# Side-chain replacements in a minibinder against Brachybacterium nicotinamidase

The target was a Brachybacterium nicotinamidase, an enzyme that converts nicotinamide to nicotinic acid. The site consisted mostly of loops, mixing acidic side chains and exposed backbone with prolines and other nonpolar residues. A 94-residue minibinder met it with a β-sheet and adjoining loops. All structures and binding effects described here were computed, not measured at the bench.

Target sequence: MSARMLIIVDVQNDFCEGGALGVDGGAGVAARIAEQVRRAGDQYDRILASRDWHRGDTDNGGHFATPPTEPDFVGTWPVHCVADTPGAAFHPEMEDLAAELSERLEVVHKGRGAPGYSALEGTVIATGESVQELIAGGGWERIEVVGLAYDFCVRATALGAAEVVGPANASACVDTDAQVRVLRTLTAAVHPDAVGRLERELVAGGVSVVDG

Starting binder: MLVEFYKEYALDPRNKDLKKKPRYILLGKRVDSETESVYVSINYLKKRGFNIFIQYFEGFKVLAQESEILPDDDYTLEELVEIAKELADELVAR

This is the structural model for those sequences.
Amino acid sequence: MSARMLIIVDVQNDFCEGGALGVDGGAGVAARIAEQVRRAGDQYDRILASRDWHRGDTDNGGHFATPPTEPDFVGTWPVHCVADTPGAAFHPEMEDLAAELSERLEVVHKGRGAPGYSALEGTVIATGESVQELIAGGGWERIEVVGLAYDFCVRATALGAAEVVGPANASACVDTDAQVRVLRTLTAAVHPDAVGRLERELVAGGVSVVDG
Amino acid sequence: MLVEFYKEYALDPRNKDLKKKPRYILLGKRVDSETESVYVSINYLKKRGFNIFIQYFEGFKVLAQESEILPDDDYTLEELVEIAKELADELVAR
Repeated sequence: MSARMLIIVDVQNDFCEGGALGVDGGAGVAARIAEQVRRAGDQYDRILASRDWHRGDTDNGGHFATPPTEPDFVGTWPVHCVADTPGAAFHPEMEDLAAELSERLEVVHKGRGAPGYSALEGTVIATGESVQELIAGGGWERIEVVGLAYDFCVRATALGAAEVVGPANASACVDTDAQVRVLRTLTAAVHPDAVGRLERELVAGGVSVVDG
Repeated sequence: MLVEFYKEYALDPRNKDLKKKPRYILLGKRVDSETESVYVSINYLKKRGFNIFIQYFEGFKVLAQESEILPDDDYTLEELVEIAKELADELVAR
């Protein structure tokens, strides 16, 4: 069986320009993902779109900085992507895509009481299905990862997926058809000048990095 | 003045160039409140200018948030901070 999955990571207002953790280039990524999926999305058997869906009544396992403690932007962050707020909503380009695809785009929530960096920690909201178990259930010829931010949630998701699919993926990652790919033109980094190190880490972890 | 700012800092204090800093942060509280907080982030958006993001919140519940993008011009950090404080007062006043 030859199945293909796309994971669109966290294309939410708080991670785009003007949001609490806005990434430079985030709106452009949202637009490029939407166009790519409209053009070529039929290739995927499953399309998952993850969202951070944090609690507004806890620090989410130490993820939010508690005033007066300052956020360090490494392990602690300002309040963002709180469930049912405009900041947690998909960027409008993603909202439009989700409406067009209907059930074909499956929404995943993560970070409910936890940091939730990897989409593998999430569940498909329509079915309650664990993303990690879905990936581990096997048969995936290709898992492609896009979204925001390249050096945080995309990184964590891609490496997590590669770990779940196993060591054979790592030995084939250089110049090859690794099962897990990041489509880097469909990502944006918080620290663009550190992307070279990130990409070496991804390759070492068995993830292919390609242009979309 | 509706917001008292009690801390401000650059995310990387070794980098003095605003266009290379990831963010400049202000932390505040609503005057006469023990529970209402304000978070301000100033960062540079390549090709767009200086983003001033303001979040007014209580606990971890966002009461309001908003951003303003100022043109890529010769703002000093001091000027950006003063603008951010004025915008924070305006947001909280609503």

Each mutant was made from, and compared with, the best design at that point, called the parent. Residues belong to the binder unless marked as the target's.

## Tyr39 to Arg, Phe53 to Ile

This pair was predicted to weaken binding severely. In the parent, Tyr39 lay against target Phe73 and Pro78, and Phe53 covered target Gly19 and Ala20. The mutant could not be placed reliably on the target. Lost aromatic packing was a plausible cause, though neither replacement could be blamed alone.

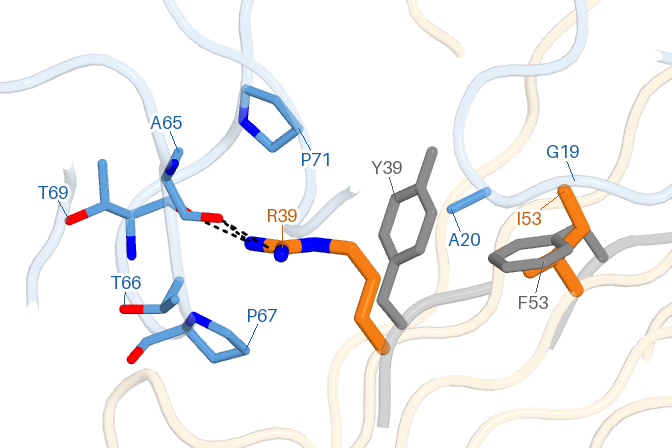
Tyr39 to Arg and Phe53 to Ile (old side chains gray, new orange), with target residues including Gly19, Ala20 and Pro71 in blue. Throughout, dashed lines are the polar contacts of just the one model drawn; the text goes by what most predictions agree on, which may be fewer bonds.

## Leu11 to Phe, Phe53 to His, Val62 to Met

The predicted effect was negative. Phe11 reached target Asp72 as well as Phe73, Met62 settled against target Val79, and His53 stayed over target Gly19 and Ala20. However, Tyr9 and Arg23 lost their hydrogen bonds to the target backbone, which may have outweighed the added packing.

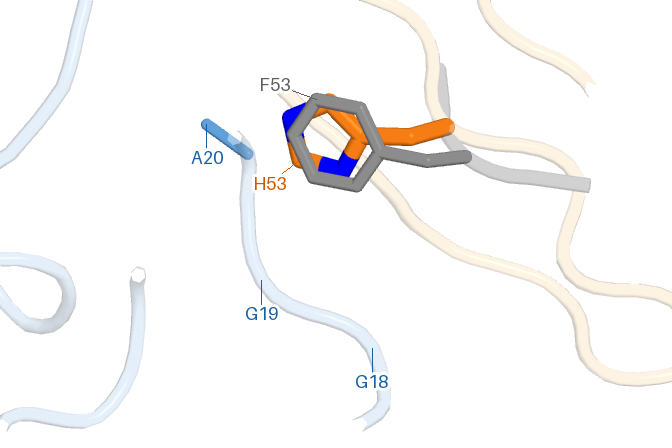
Phe53 to His beside target Gly18, Gly19 and Ala20.

## Tyr9 to Lys, Glu36 to Gly, Asn43 to Gln

This mutant was expected to be a much stronger binder and became the parent. Tyr9 had hydrogen-bonded to the backbone of target Pro71. Lys9 gave that up but kept the packing against target Glu70 and added a salt bridge to it. Gln43, a methylene longer than Asn, hydrogen-bonded to the backbone of target Gly22, which Asn43 had only grazed. Position 36 made no lasting contact either way. Charge pairing and longer reach probably helped, but their shares could not be separated.

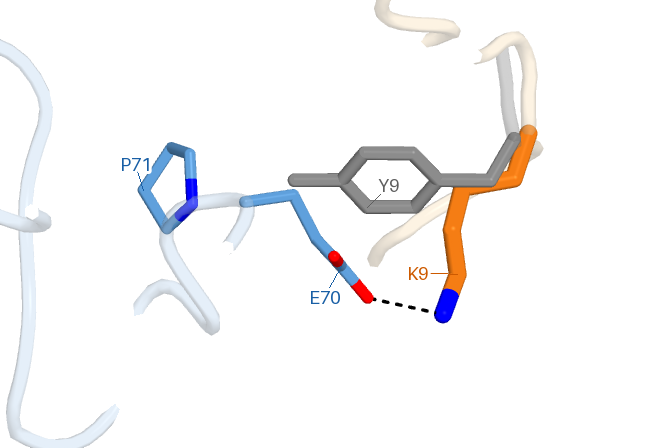
Tyr9 to Lys with target Glu70 and Pro71.

## Tyr6 to Phe, Leu11 to Ile

Together these were predicted to impair binding. Phe6 rested on target Pro68 just as Tyr6 had. Leu11 had touched target Asp72 and Phe73, whereas Ile11 kept only the latter, so its β-branched shape may have fitted less well.

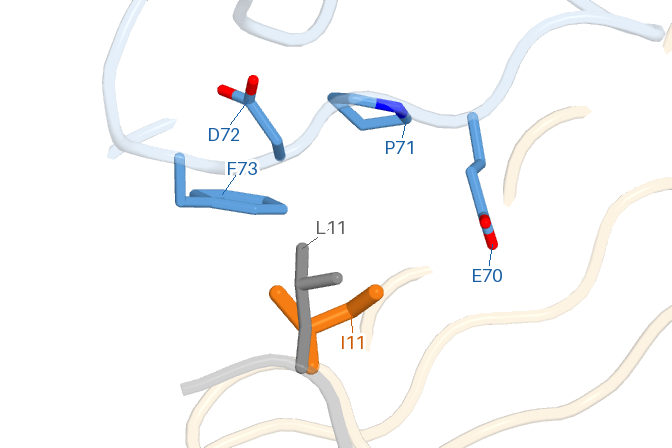
Leu11 to Ile near target Asp72 and Phe73.

## Lys9 to Val, Tyr39 to Asp

The pair was predicted to be very harmful, and no dependable binding arrangement emerged. Valine could not reproduce the Lys9 salt bridge to target Glu70. Aspartate replaced a ring that had packed against target Pro71 and Pro78, and its charge probably suited this acidic site poorly.

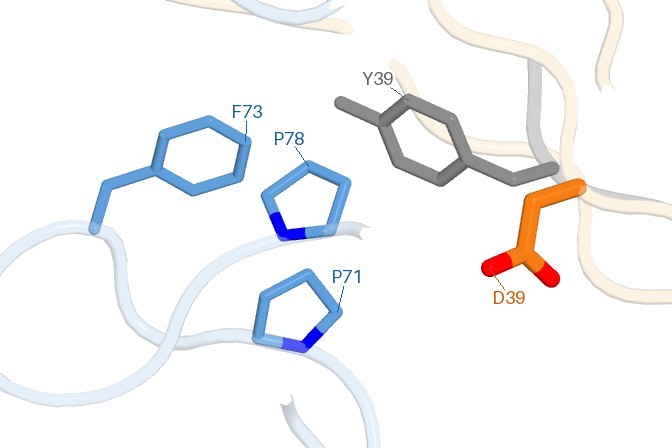
Tyr39 to Asp with target Pro71, Phe73 and Pro78.

## Arg23 to His, Gln43 to Asn

A weaker binder was expected from these replacements. Arg23 and Gln43 had both hydrogen-bonded to the backbone of target Gly22. His23 retained only the packing against target Phe73, and Asn43 made no lasting contact. The shorter side chains apparently could not reach that backbone.

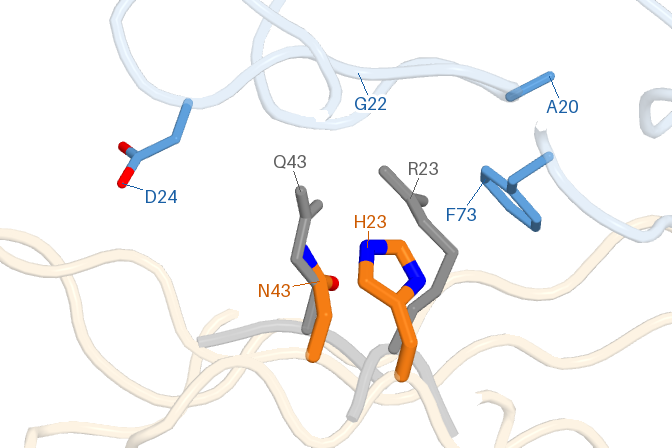
Arg23 to His and Gln43 to Asn around target Gly22 and Phe73.

## Arg14 to His, Asn15 to Tyr, Phe60 to Arg

Here the predicted effect was strongly negative. Positions 14 and 15 stayed out of the interface. Phe60 had nestled among target Gly56, Thr58, Asp59, Phe64, Thr66 and Val79. Arg60 formed a salt bridge with target Asp59 but packed only against target Thr66. The binder also shifted, and Lys7 and Lys9 lost their salt bridges to target Glu70. The new charge pair seemed a poor exchange for a well-surrounded ring.

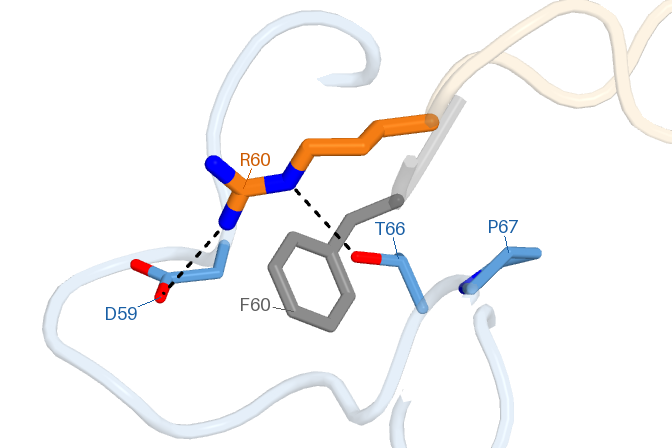
Phe60 to Arg near target Asp59 and Thr66, with the old binder laid onto the new pose.

## Lys7 to Arg, Lys9 to Glu, Phe53 to Tyr

This combination was predicted to weaken binding greatly. Arg7 kept a salt bridge to target Glu70, but Glu9 lost contact with that residue, as like-charge repulsion would suggest. Tyr53 still covered target Gly19 and Ala20, although Ser67 lost its hydrogen bond to neighbouring target Gly18. The charge reversal was a likely contributor, but was not tested alone.

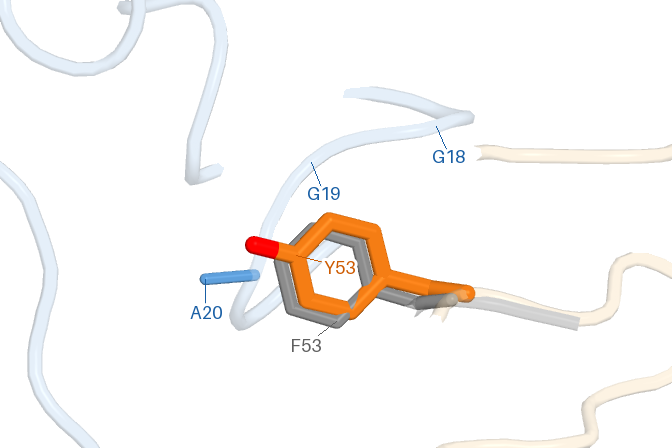
Phe53 to Tyr alongside target Gly18, Gly19 and Ala20.

## Arg23 to Pro, Leu45 to Met, Phe57 to Gln

These replacements were predicted to be roughly harmless, and the parent was kept. Pro23 lost the arginine's contacts with target Gly22 and Phe73, while Gln57 held target Val79 but not Pro67. Met45 added target Gly22 to the leucine's packing against target Glu17 and Asp24, possibly compensating. Arg23 was evidently dispensable in this combination.

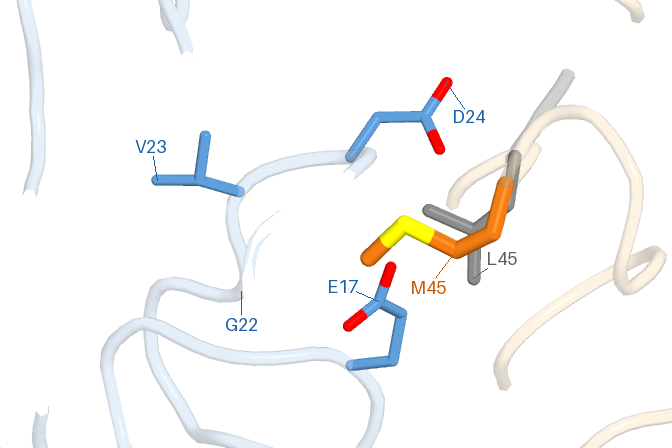
Leu45 to Met among target Glu17, Gly22, Val23 and Asp24.

## Asn15 to Asp, Tyr39 to His, Phe53 to Tyr

This mutant was expected to be a far weaker binder, and its position on the target was uncertain. In the parent, Asn15 had no stable contact, Tyr39 met target Pro71 and Pro78, and Phe53 met target Gly19 and Ala20. More polar rings may have suited those nonpolar patches less well.

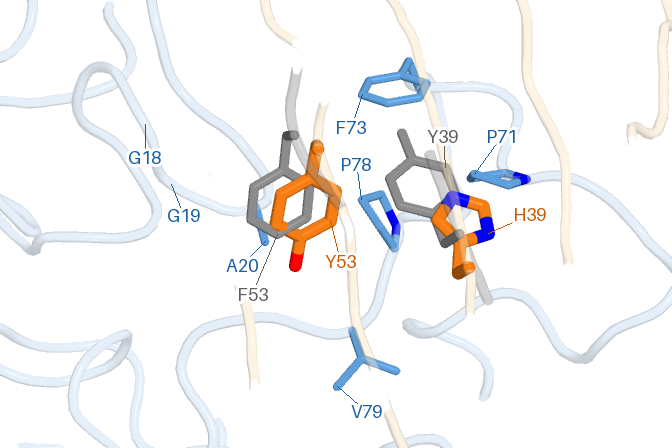
Phe53 to Tyr and Tyr39 to His near target Gly19, Ala20 and Pro78, with the mutant laid onto the parent's pose.

## Leu45 to Asp, Phe60 to Asn

Binding was predicted to be badly impaired, with no trustworthy complex to inspect. Leu45 had lain against target Glu17 and Asp24, where an aspartate would probably be repelled. Asn60 offered much less nonpolar surface to the target loop that had surrounded the phenylalanine.

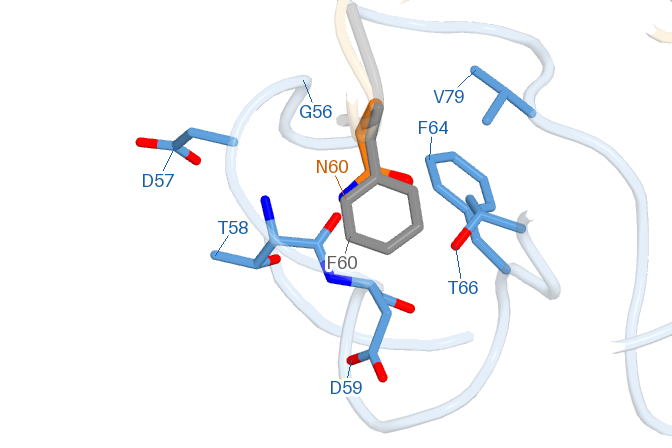
Phe60 to Asn with target Thr58, Asp59, Phe64 and Thr66.

## Lys21 to Ala, Phe57 to Leu

This pair was predicted to improve binding, and both were carried forward in the new parent. Position 21 had no lasting contact before or after. Phe57 had touched target Pro67 and Val79; Leu57 kept only the valine, while Leu27 picked up the proline. A smaller side chain may have let the sheet settle differently, though an indirect effect of Ala21 remained possible.

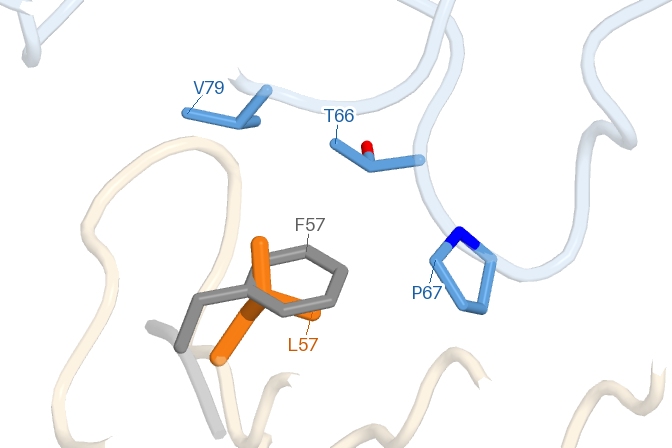
Phe57 to Leu beside target Thr66, Pro67 and Val79.

## Leu57 to Gln, Gly59 to Ala, Ser67 to Leu

The predicted effect was sharply negative, and the mutant found no convincing placement. Leucine lacked the hydroxyl with which Ser67 could bond to the backbone of target Gly18. Ala59 might have strained the loop where glycine had skimmed target Thr66. Gln57, replacing the leucine against target Val79, had been tolerated in an earlier combination and was a less obvious suspect.

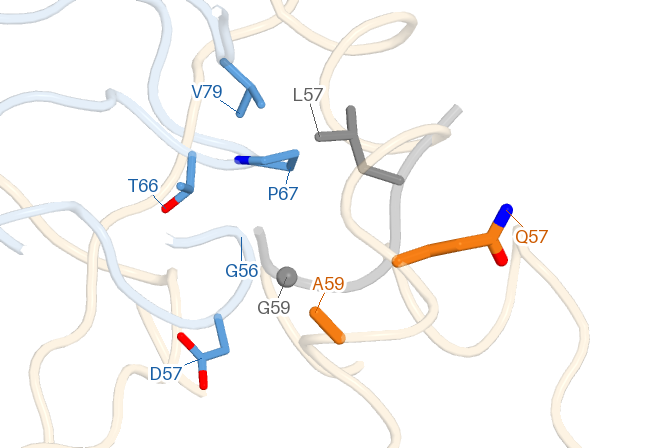
Leu57 to Gln and Gly59 to Ala near target Thr66, Pro67 and Val79.

## Gly28 to Leu, Gly59 to Leu

These were predicted to be highly harmful. Gly28 had only brushed target Pro67, and Gly59 target Thr66. Leucines may have crowded the interface or distorted the binder, but without a reliable complex the contacts could not settle this.

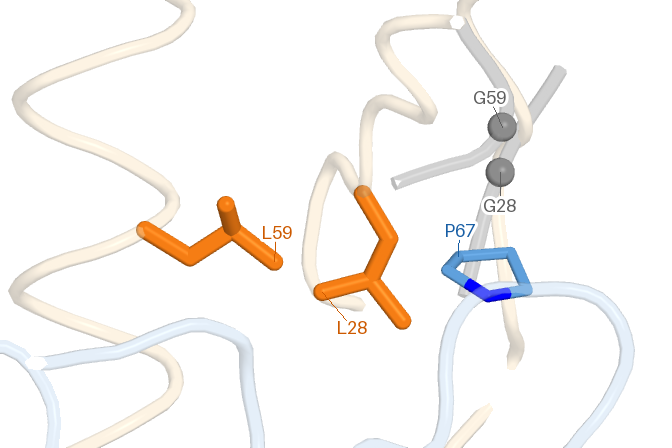
Gly28 to Leu and Gly59 to Leu with target Pro67, the mutant laid onto the parent's pose.

## Arg23 to Lys, Tyr44 to Phe, Leu57 to Phe

This set was predicted to weaken binding. Lys23 stayed against target Phe73 but lost the hydrogen bond to target Gly22, and Phe44 lost a marginal contact with target Asp24. Phe57 regained target Pro67 while Leu27 and Ser37 lost it, consistent with the larger ring displacing its neighbours from that proline.

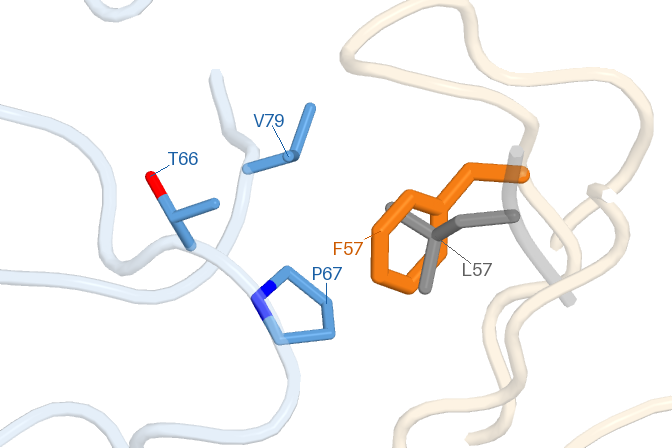
Leu57 to Phe with target Thr66, Pro67 and Val79.

## Tyr44 to Arg, Phe60 to His

The mutant was expected to be a weaker binder. Arg44 formed no stable pair with target Asp24, which Tyr44 had grazed. His60 kept only target Thr58 from the phenylalanine's broad footprint, and Leu45 and Arg48 lost their packing against target Glu17. Histidine seemed too small or polar to stand in for Phe60.

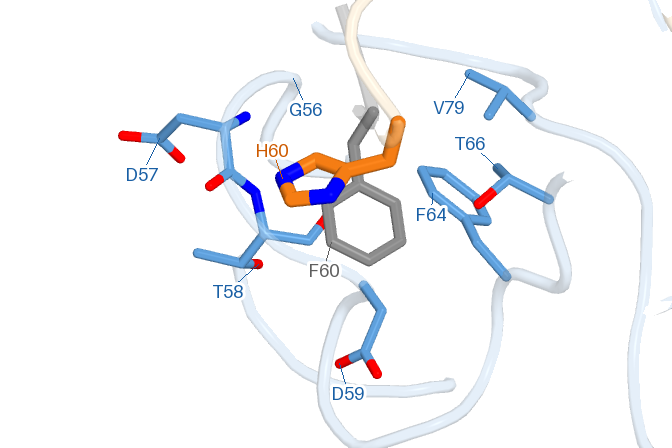
Phe60 to His among target Thr58, Asp59, Phe64 and Thr66.

## The resulting design and what this target wants

The best design combined Tyr9 to Lys, Lys21 to Ala, Glu36 to Gly, Asn43 to Gln and Phe57 to Leu. It was expected to be a much stronger binder than the start, with a confidently modelled interface.

Final binder: MLVEFYKEKALDPRNKDLKKAPRYILLGKRVDSETGSVYVSIQYLKKRGFNIFIQYLEGFKVLAQESEILPDDDYTLEELVEIAKELADELVAR

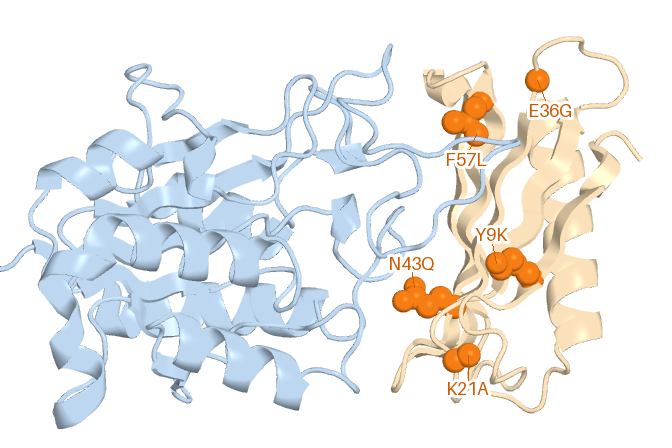
The final complex, with the target pale blue, the binder pale orange and side chains that differ from the start as orange spheres.

Because replacements always came in groups, preferences at single positions were inferences. The predictions favored positive side chains placed to reach the target's acids: Lys9 at target Glu70 and Arg48 at target Glu17. They also favored polar groups that could bond to exposed backbone, with Gln43 at target Gly22, Gln55 at target Val79 and Ser67 at target Gly18.

For packing, they favored Tyr39 against the target's prolines, Phe53 over target Gly19 and Ala20, and Phe60 in the loop around target Phe64. Leucine suited positions 11 and 57, and position 45 accommodated leucine or methionine.

The predictions argued against acidic residues at positions 9, 39 and 45, polar or charged substitutes for Tyr39 and Phe60, and added bulk at Gly28, Gly59 or Ser67.